# Editing a nanobody against a bacterial helix-turn-helix domain protein

The starting design is a nanobody that sits against helices and adjoining loops of a bacterial helix-turn-helix domain protein, using all three CDRs and part of its framework. All structures and outcomes here are computed predictions rather than laboratory measurements. Numbering is sequential along each chain.

Target: MQGLGAKIRVARKERKLTQAQLAEMVGISRKTLGQIETGTVVDIGIRKVKRVLEILDLELTVRPLGAPPTLEELQRENGLQ

Starting design: QVQLQESGGGLVQAGGSLRLSCAASGRTSSIYLMAWFRQTPGKEREFVAAILLRRGSTLYADSVKGRLTISRGNAKNTVSLQMNVLKPDDTAVYYCAAAASTGDESRMYWGQGTQVTVSS

Here is the predicted structure of the unmutated complex.
Amino acid sequence: MQGLGAKIRVARKERKLTQAQLAEMVGISRKTLGQIETGTVVDIGIRKVKRVLEILDLELTVRPLGAPPTLEELQRENGLQ
Amino acid sequence: QVQLQESGGGLVQAGGSLRLSCAASGRTSSIYLMAWFRQTPGKEREFVAAILLRRGSTLYADSVKGRLTISRGNAKNTVSLQMNVLKPDDTAVYYCAAAASTGDESRMYWGQGTQVTVSS
Repeated sequence: MQGLGAKIRVARKERKLTQAQLAEMVGISRKTLGQIETGTVVDIGIRKVKRVLEILDLELTVRPLGAPPTLEELQRENGLQ
Repeated sequence: QVQLQESGGGLVQAGGSLRLSCAASGRTSSIYLMAWFRQTPGKEREFVAAILLRRGSTLYADSVKGRLTISRGNAKNTVSLQMNVLKPDDTAVYYCAAAASTGDESRMYWGQGTQVTVSS
């Protein structure tokens, strides 16, 4: 989960949404969204995080313990390199 | 690129109703969210309502909840905003917006806006 806040910030800025606009769409305060983006939020429901991600066309994924990475995951990592 | 065209704005007395519509054209296959924002002079655009097109989930600003309803239109990539029990405070330019993602590129598209005026 490291870097989730940074990815949210990047995706928000790409769409030229302000923190206030995104927070209003989710139903959270601008302060809370700022804390999410900087990784300093203490307690937030997973449904609120999922809603932030959906507005930004992002998703959370999970992998089984020990499962090898999917082809798509490997392609994303290589594209970032 | 995506073009958005709003319609349905106008003048209405307080307590009345209007129905706004927005149609998206162009490269619409990557649109995943459509929304309404509004703006009064001297203020930033504020969120009104949105629909997430994959699952049909709707989102509303607290100030409009219960009075305004966003829904899909009959045509693809069309949304409507049903506005009931209108108040003078609802007077604004209403903008349609669409969020689209293609590969690593993502954008918000905006219409030109339609004026809604609610007289007391």

In CDR1, Tyr32 hydrogen-bonds to target Arg15 and the backbone of target Ile55. Binder Leu33, Phe37, Phe47 and Leu59 cover a patch formed by target Gln21, Glu24, Met25, Arg51 and Ile55. In CDR2, Arg54 forms a salt bridge with target Asp57, while CDR3 gathers around target Arg15. This design is the first reference, meaning the best so far, from which each mutant is made.

## R55Q, S57D and S101Y

Predicted affinity falls sharply with R55Q, S57D and S101Y, and no reliable pose remains. Gln55 removes a like charge near target Lys50, but tyrosine may be too large where Ser101 hydrogen-bonds to target Arg15 and Asp57.

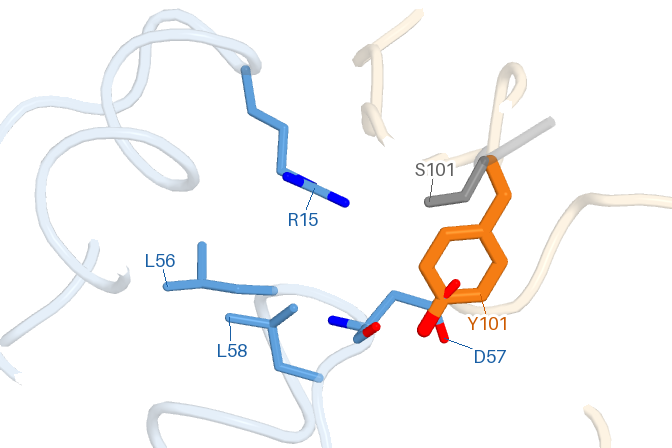
S101Y on the reference pose near target Arg15 and Asp57, with the old side chain gray, the new orange and the target's residues blue. Here and below, any dashes link polar atoms that lie close in one sampled model; the text goes by what most predictions agree on, which may be fewer bonds.

## L33F, L59I and S101G

The L33F, L59I and S101G mutant is less likely to bind, by the model. It docks differently: position 59 leaves target Arg51 and Ile55 for Gln21, Glu24 and Met25. Phe33 keeps only target Ile55, and Gly101 loses serine's hydrogen bonds.

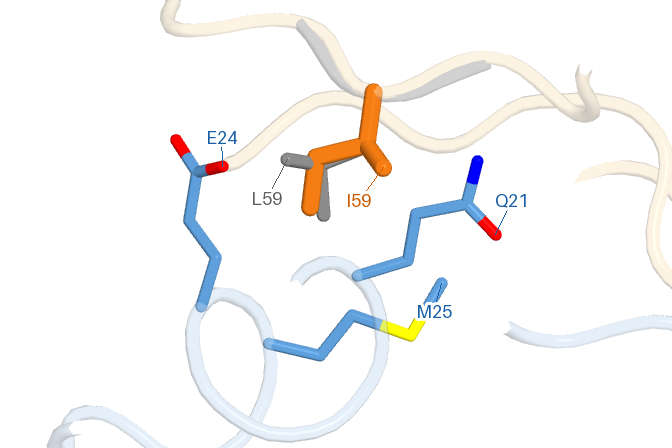
L59I in the new pose, beside target Gln21, Glu24 and Met25.

## Y32K, S57W and M108Y

Together, Y32K, S57W and M108Y are predicted to be severely damaging, leaving the binder's placement uncertain. Lysine would replace tyrosine's hydrogen bond to target Arg15 with a like charge, although the two new aromatic rings may also crowd the interface.

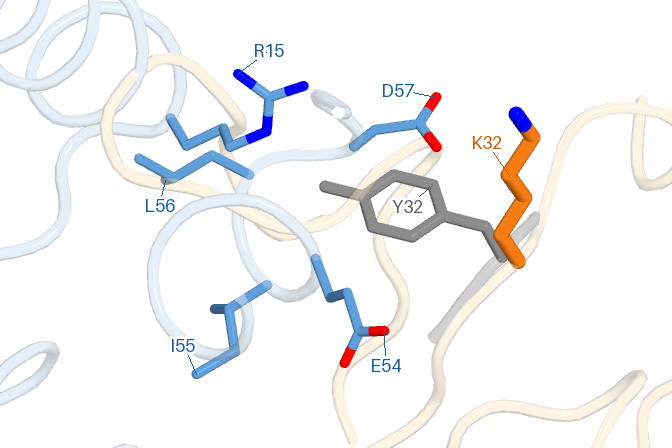
Y32K on the reference pose, near target Arg15 and Ile55.

## L52E, S101G and S106L

With L52E, S101G and S106L, predicted affinity drops steeply. No clear pose emerges, but Leu52 rests against target Glu54, which would probably repel glutamate. Both serine hydroxyls that bond to target Arg15 also disappear.

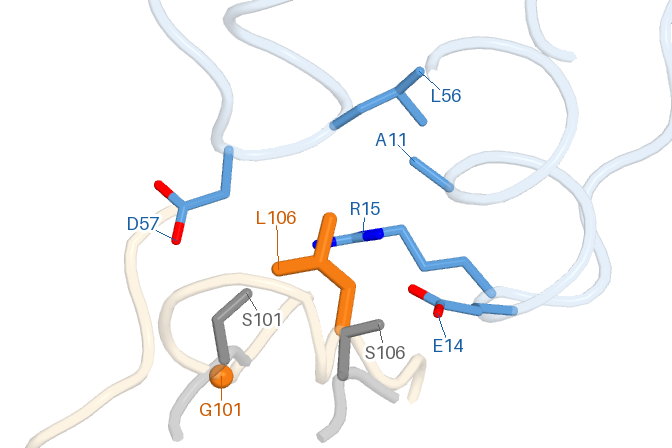
S106L and S101G on the reference pose, near target Arg15 and Asp57.

## Y32I, R55T and L59M

Y32I, R55T and L59M make binding far less likely, by the model, and the pose is unresolved. Isoleucine preserves hydrophobicity but cannot supply Tyr32's hydrogen bonds to target Arg15 and Ile55, a plausible part of the loss.

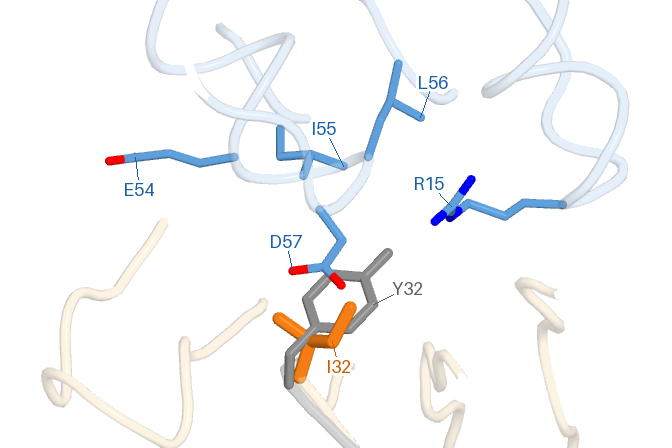
Y32I on the reference pose, near target Arg15 and Ile55.

## S57T, L59Y and S106V

Predicted affinity falls heavily after S57T, L59Y and S106V, with no dependable placement. Valine lacks the hydroxyl that Ser106 offers target Arg15, and tyrosine may not fit Leu59's place against target Arg51 and Ile55.

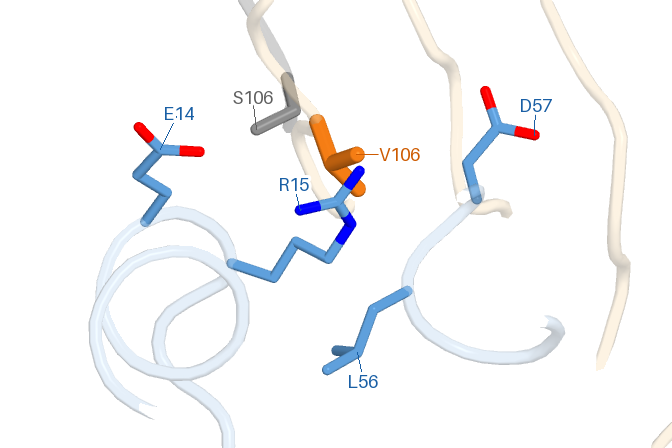
S106V on the reference pose, near target Glu14 and Arg15.

## Y32H and A50I

The pair Y32H and A50I is predicted to be highly damaging and yields no trustworthy pose. Histidine may be too short to reach tyrosine's partners, while isoleucine adds branched bulk where Ala50 just reaches target Met25.

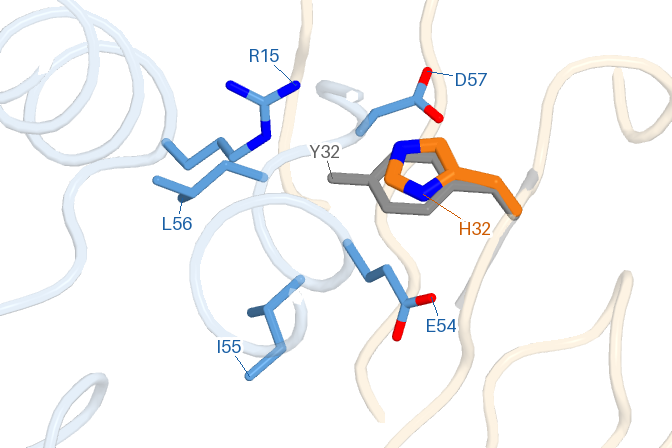
Y32H on the reference pose, near target Arg15 and Ile55.

## R54K and S106R

By the model, the R54K and S106R mutant is much less likely to bind, and it finds no settled position. Lysine may reproduce Arg54's salt bridge to target Asp57 poorly, and Arg106 would bring positive charge beside target Arg15.

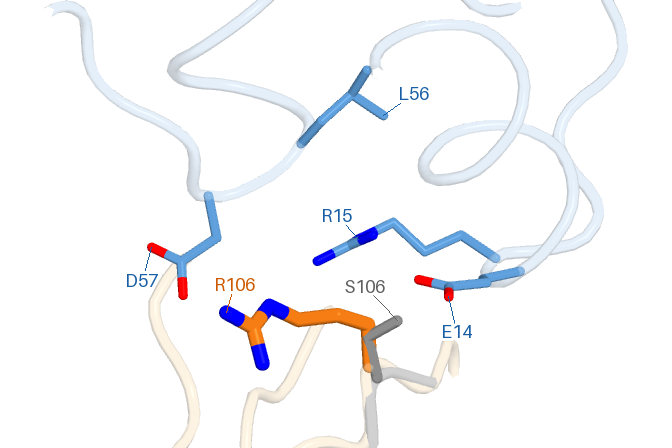
S106R on the reference pose, near target Glu14 and Arg15.

## L33M, A100T and G103A

Predicted affinity rises with L33M, A100T and G103A, and this mutant becomes the reference. Met33 retains leucine's contacts with target Met25 and Ile55, where its flexible chain may fit better. Thr100 grazes target Arg15, and Ala103 makes no lasting contact. Elsewhere, binder Arg45 gains a backbone hydrogen bond to target Gln21, while Ser106 loosens from target Arg15. No single edit can be credited.

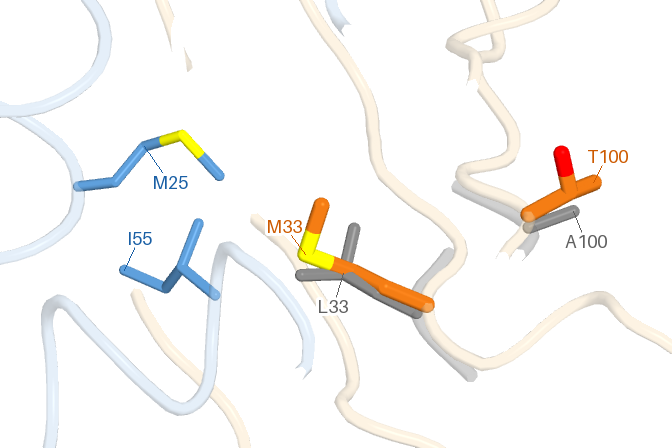
L33M and A100T, with target Met25 and Ile55.

## L59P and S106T

L59P and S106T are predicted to be damaging. The pose shifts, and proline trades leucine's packing against target Arg51 and Ile55 for a faint contact with target Met25, suggesting that reach matters here. Thr106 loses serine's already marginal contacts.

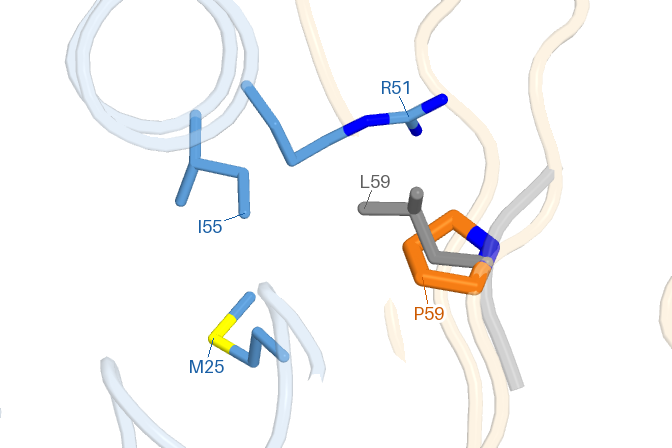
L59P, with target Met25, Arg51 and Ile55.

## A50M and L52R

A50M and L52R bring a large fall in predicted affinity and leave the pose undefined. Arginine could in principle pair with target Glu54, so the difficulty may be size, either there or where Ala50 approaches target Met25.

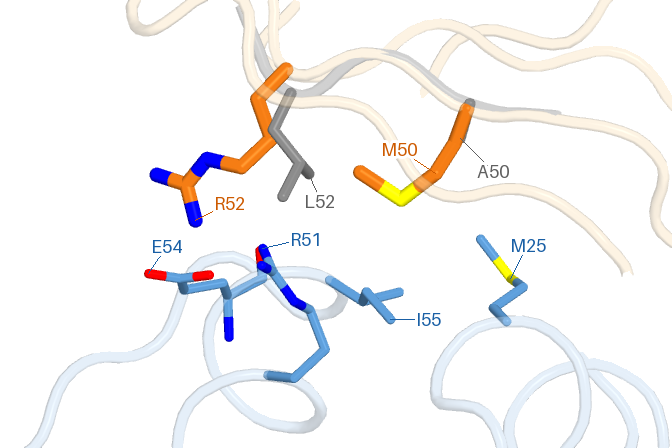
L52R and A50M on the reference pose, near target Met25 and Glu54.

## Y32L, R54K and S106N

With Y32L, R54K and S106N, modelled binding becomes far less likely, and no convincing complex forms. Leucine cannot make Tyr32's hydrogen bonds, and lysine lacks the forked guanidinium group that Arg54 presents to target Asp57. Either could contribute.

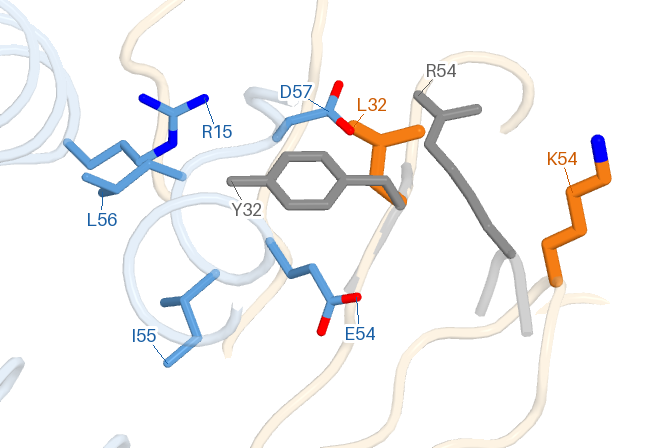
Y32L and R54K on the reference pose, near target Arg15, Ile55 and Asp57.

## L59R, S101N and R107Y

Predicted affinity falls with L59R, S101N and R107Y. Asn101 adds a hydrogen bond to the backbone of target Asp57, and Tyr107 adds one to target Lys16. Arg59, however, loses target Ile55 and puts positive charge against target Arg51, which may outweigh those gains.

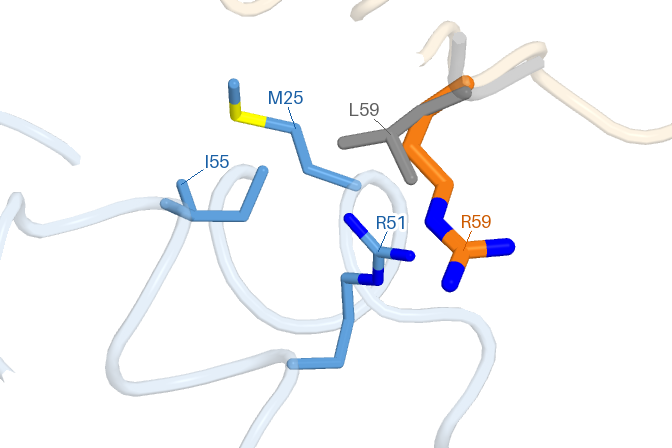
L59R, with target Arg51 and Ile55.

## S57L and A99F

S57L and A99F are predicted to be advantageous, and both are carried forward. Leu57 lies against target Arg51, which serine scarcely reaches. Phe99 meets target Arg15 and Leu17, where alanine has no stable contact, and binder Met108 gains target Lys16. Both larger side chains plausibly fill spare space, since arginine's hydrocarbon stem offers a surface for nonpolar packing.

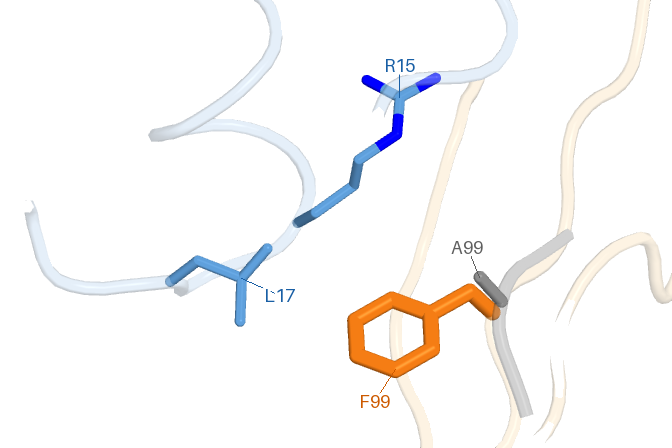
A99F, with target Arg15 and Leu17.

## S101T, S106D and R107K

The S101T, S106D and R107K mutant is more likely to bind, by the model, and becomes the reference. Lys107 settles against target Glu14 and Arg15, whereas arginine only brushes the former. Yet it shares Arg15's charge, and positions 101 and 106 lose their hydrogen bonds to target Asp57 and Arg15, respectively. Binder Tyr32 also loses target Leu56. The contacts do not readily explain the gain.

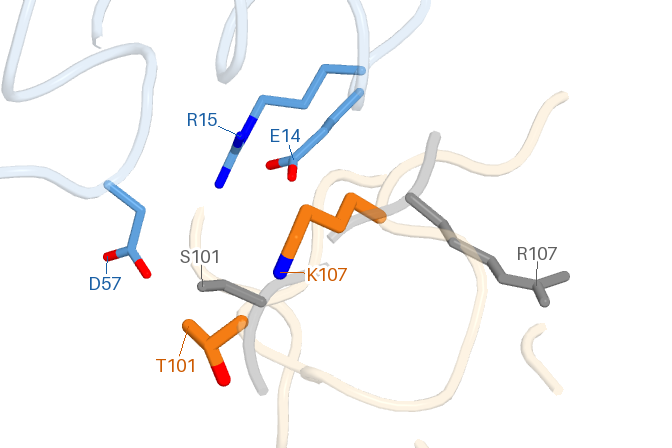
R107K and S101T, with target Glu14, Arg15 and Asp57.

## Y32K and R54Y

Predicted affinity falls greatly with Y32K and R54Y, and the binder cannot be placed reliably. The edits remove both the Tyr32 ring and the Arg54 salt bridge from target Asp57, probably undoing neighbouring anchors at once.

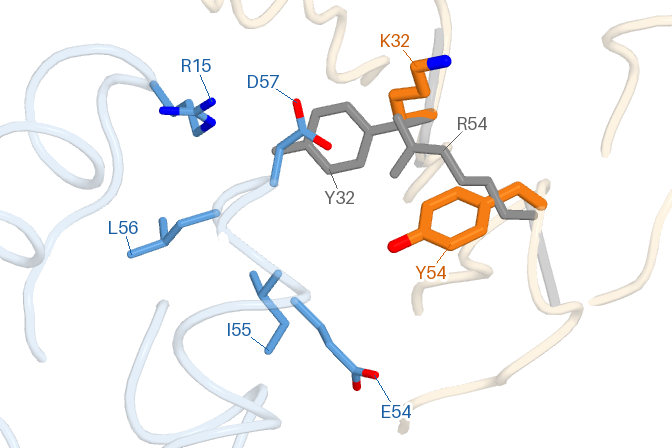
Y32K and R54Y on the reference pose, near target Arg15 and Asp57.

## M33F, L52N and F99Q

M33F, L52N and F99Q are predicted to be strongly damaging, with no firm pose. Polar amides replace the nonpolar groups lying against target Glu54, Arg15 and Leu17, and a rigid ring may suit target Met25 and Ile55 less well than methionine.

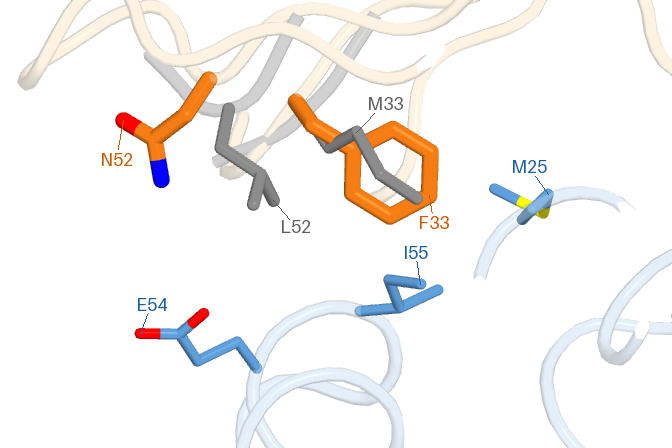
M33F and L52N on the reference pose, near target Met25, Glu54 and Ile55.

## L52G, T100I and K107E

The model finds the L52G, T100I and K107E mutant much less likely to bind, and its orientation is uncertain. Glycine removes the packing against target Glu54. Glu107 might attract target Arg15 but could be repelled by target Glu14.

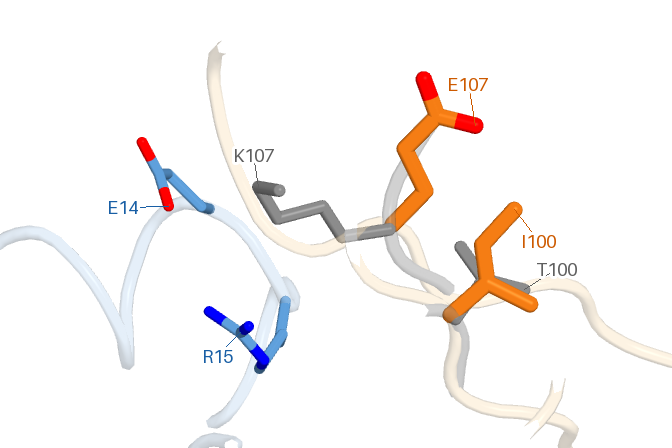
K107E and T100I on the reference pose, near target Glu14 and Arg15.

## What the target asks of a binder

The best design carries L33M, S57L, A99F, A100T, S101T, G103A, S106D and R107K. Its interface is confidently modelled, and its predicted affinity is far above that of the start.

Final design: QVQLQESGGGLVQAGGSLRLSCAASGRTSSIYMMAWFRQTPGKEREFVAAILLRRGLTLYADSVKGRLTISRGNAKNTVSLQMNVLKPDDTAVYYCAAFTTTADEDKMYWGQGTQVTVSS

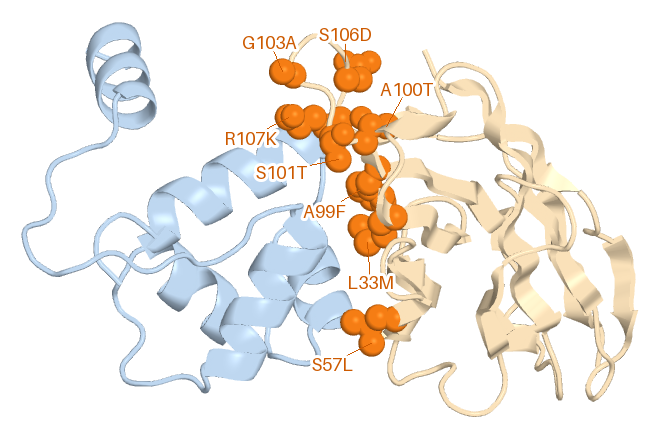
The final complex, with the target pale blue, the binder pale orange and side chains that differ from the start as orange spheres.

Because every mutant combines edits, preferences at individual positions are inferences. The predictions favor keeping binder Tyr32, whose ring packs while it bonds to target Arg15 and Ile55, and binder Arg54, paired with target Asp57.

Around these anchors they favor nonpolar binder side chains: Met33 on target Met25 and Ile55, Leu52 on target Glu54, Leu57 and Leu59 along target Arg51, and Phe99 and Met108 around target Arg15. Framework Phe37, Arg45 and Phe47 extend the interface over target Gln21, Glu24 and Met25.

The serine hydrogen bonds at binder positions 101 and 106 appear dispensable, at least alongside Lys107. The predictions argue against replacing Tyr32, Leu52 or Arg54, enlarging Ala50, and putting proline or a positive charge at binder position 59.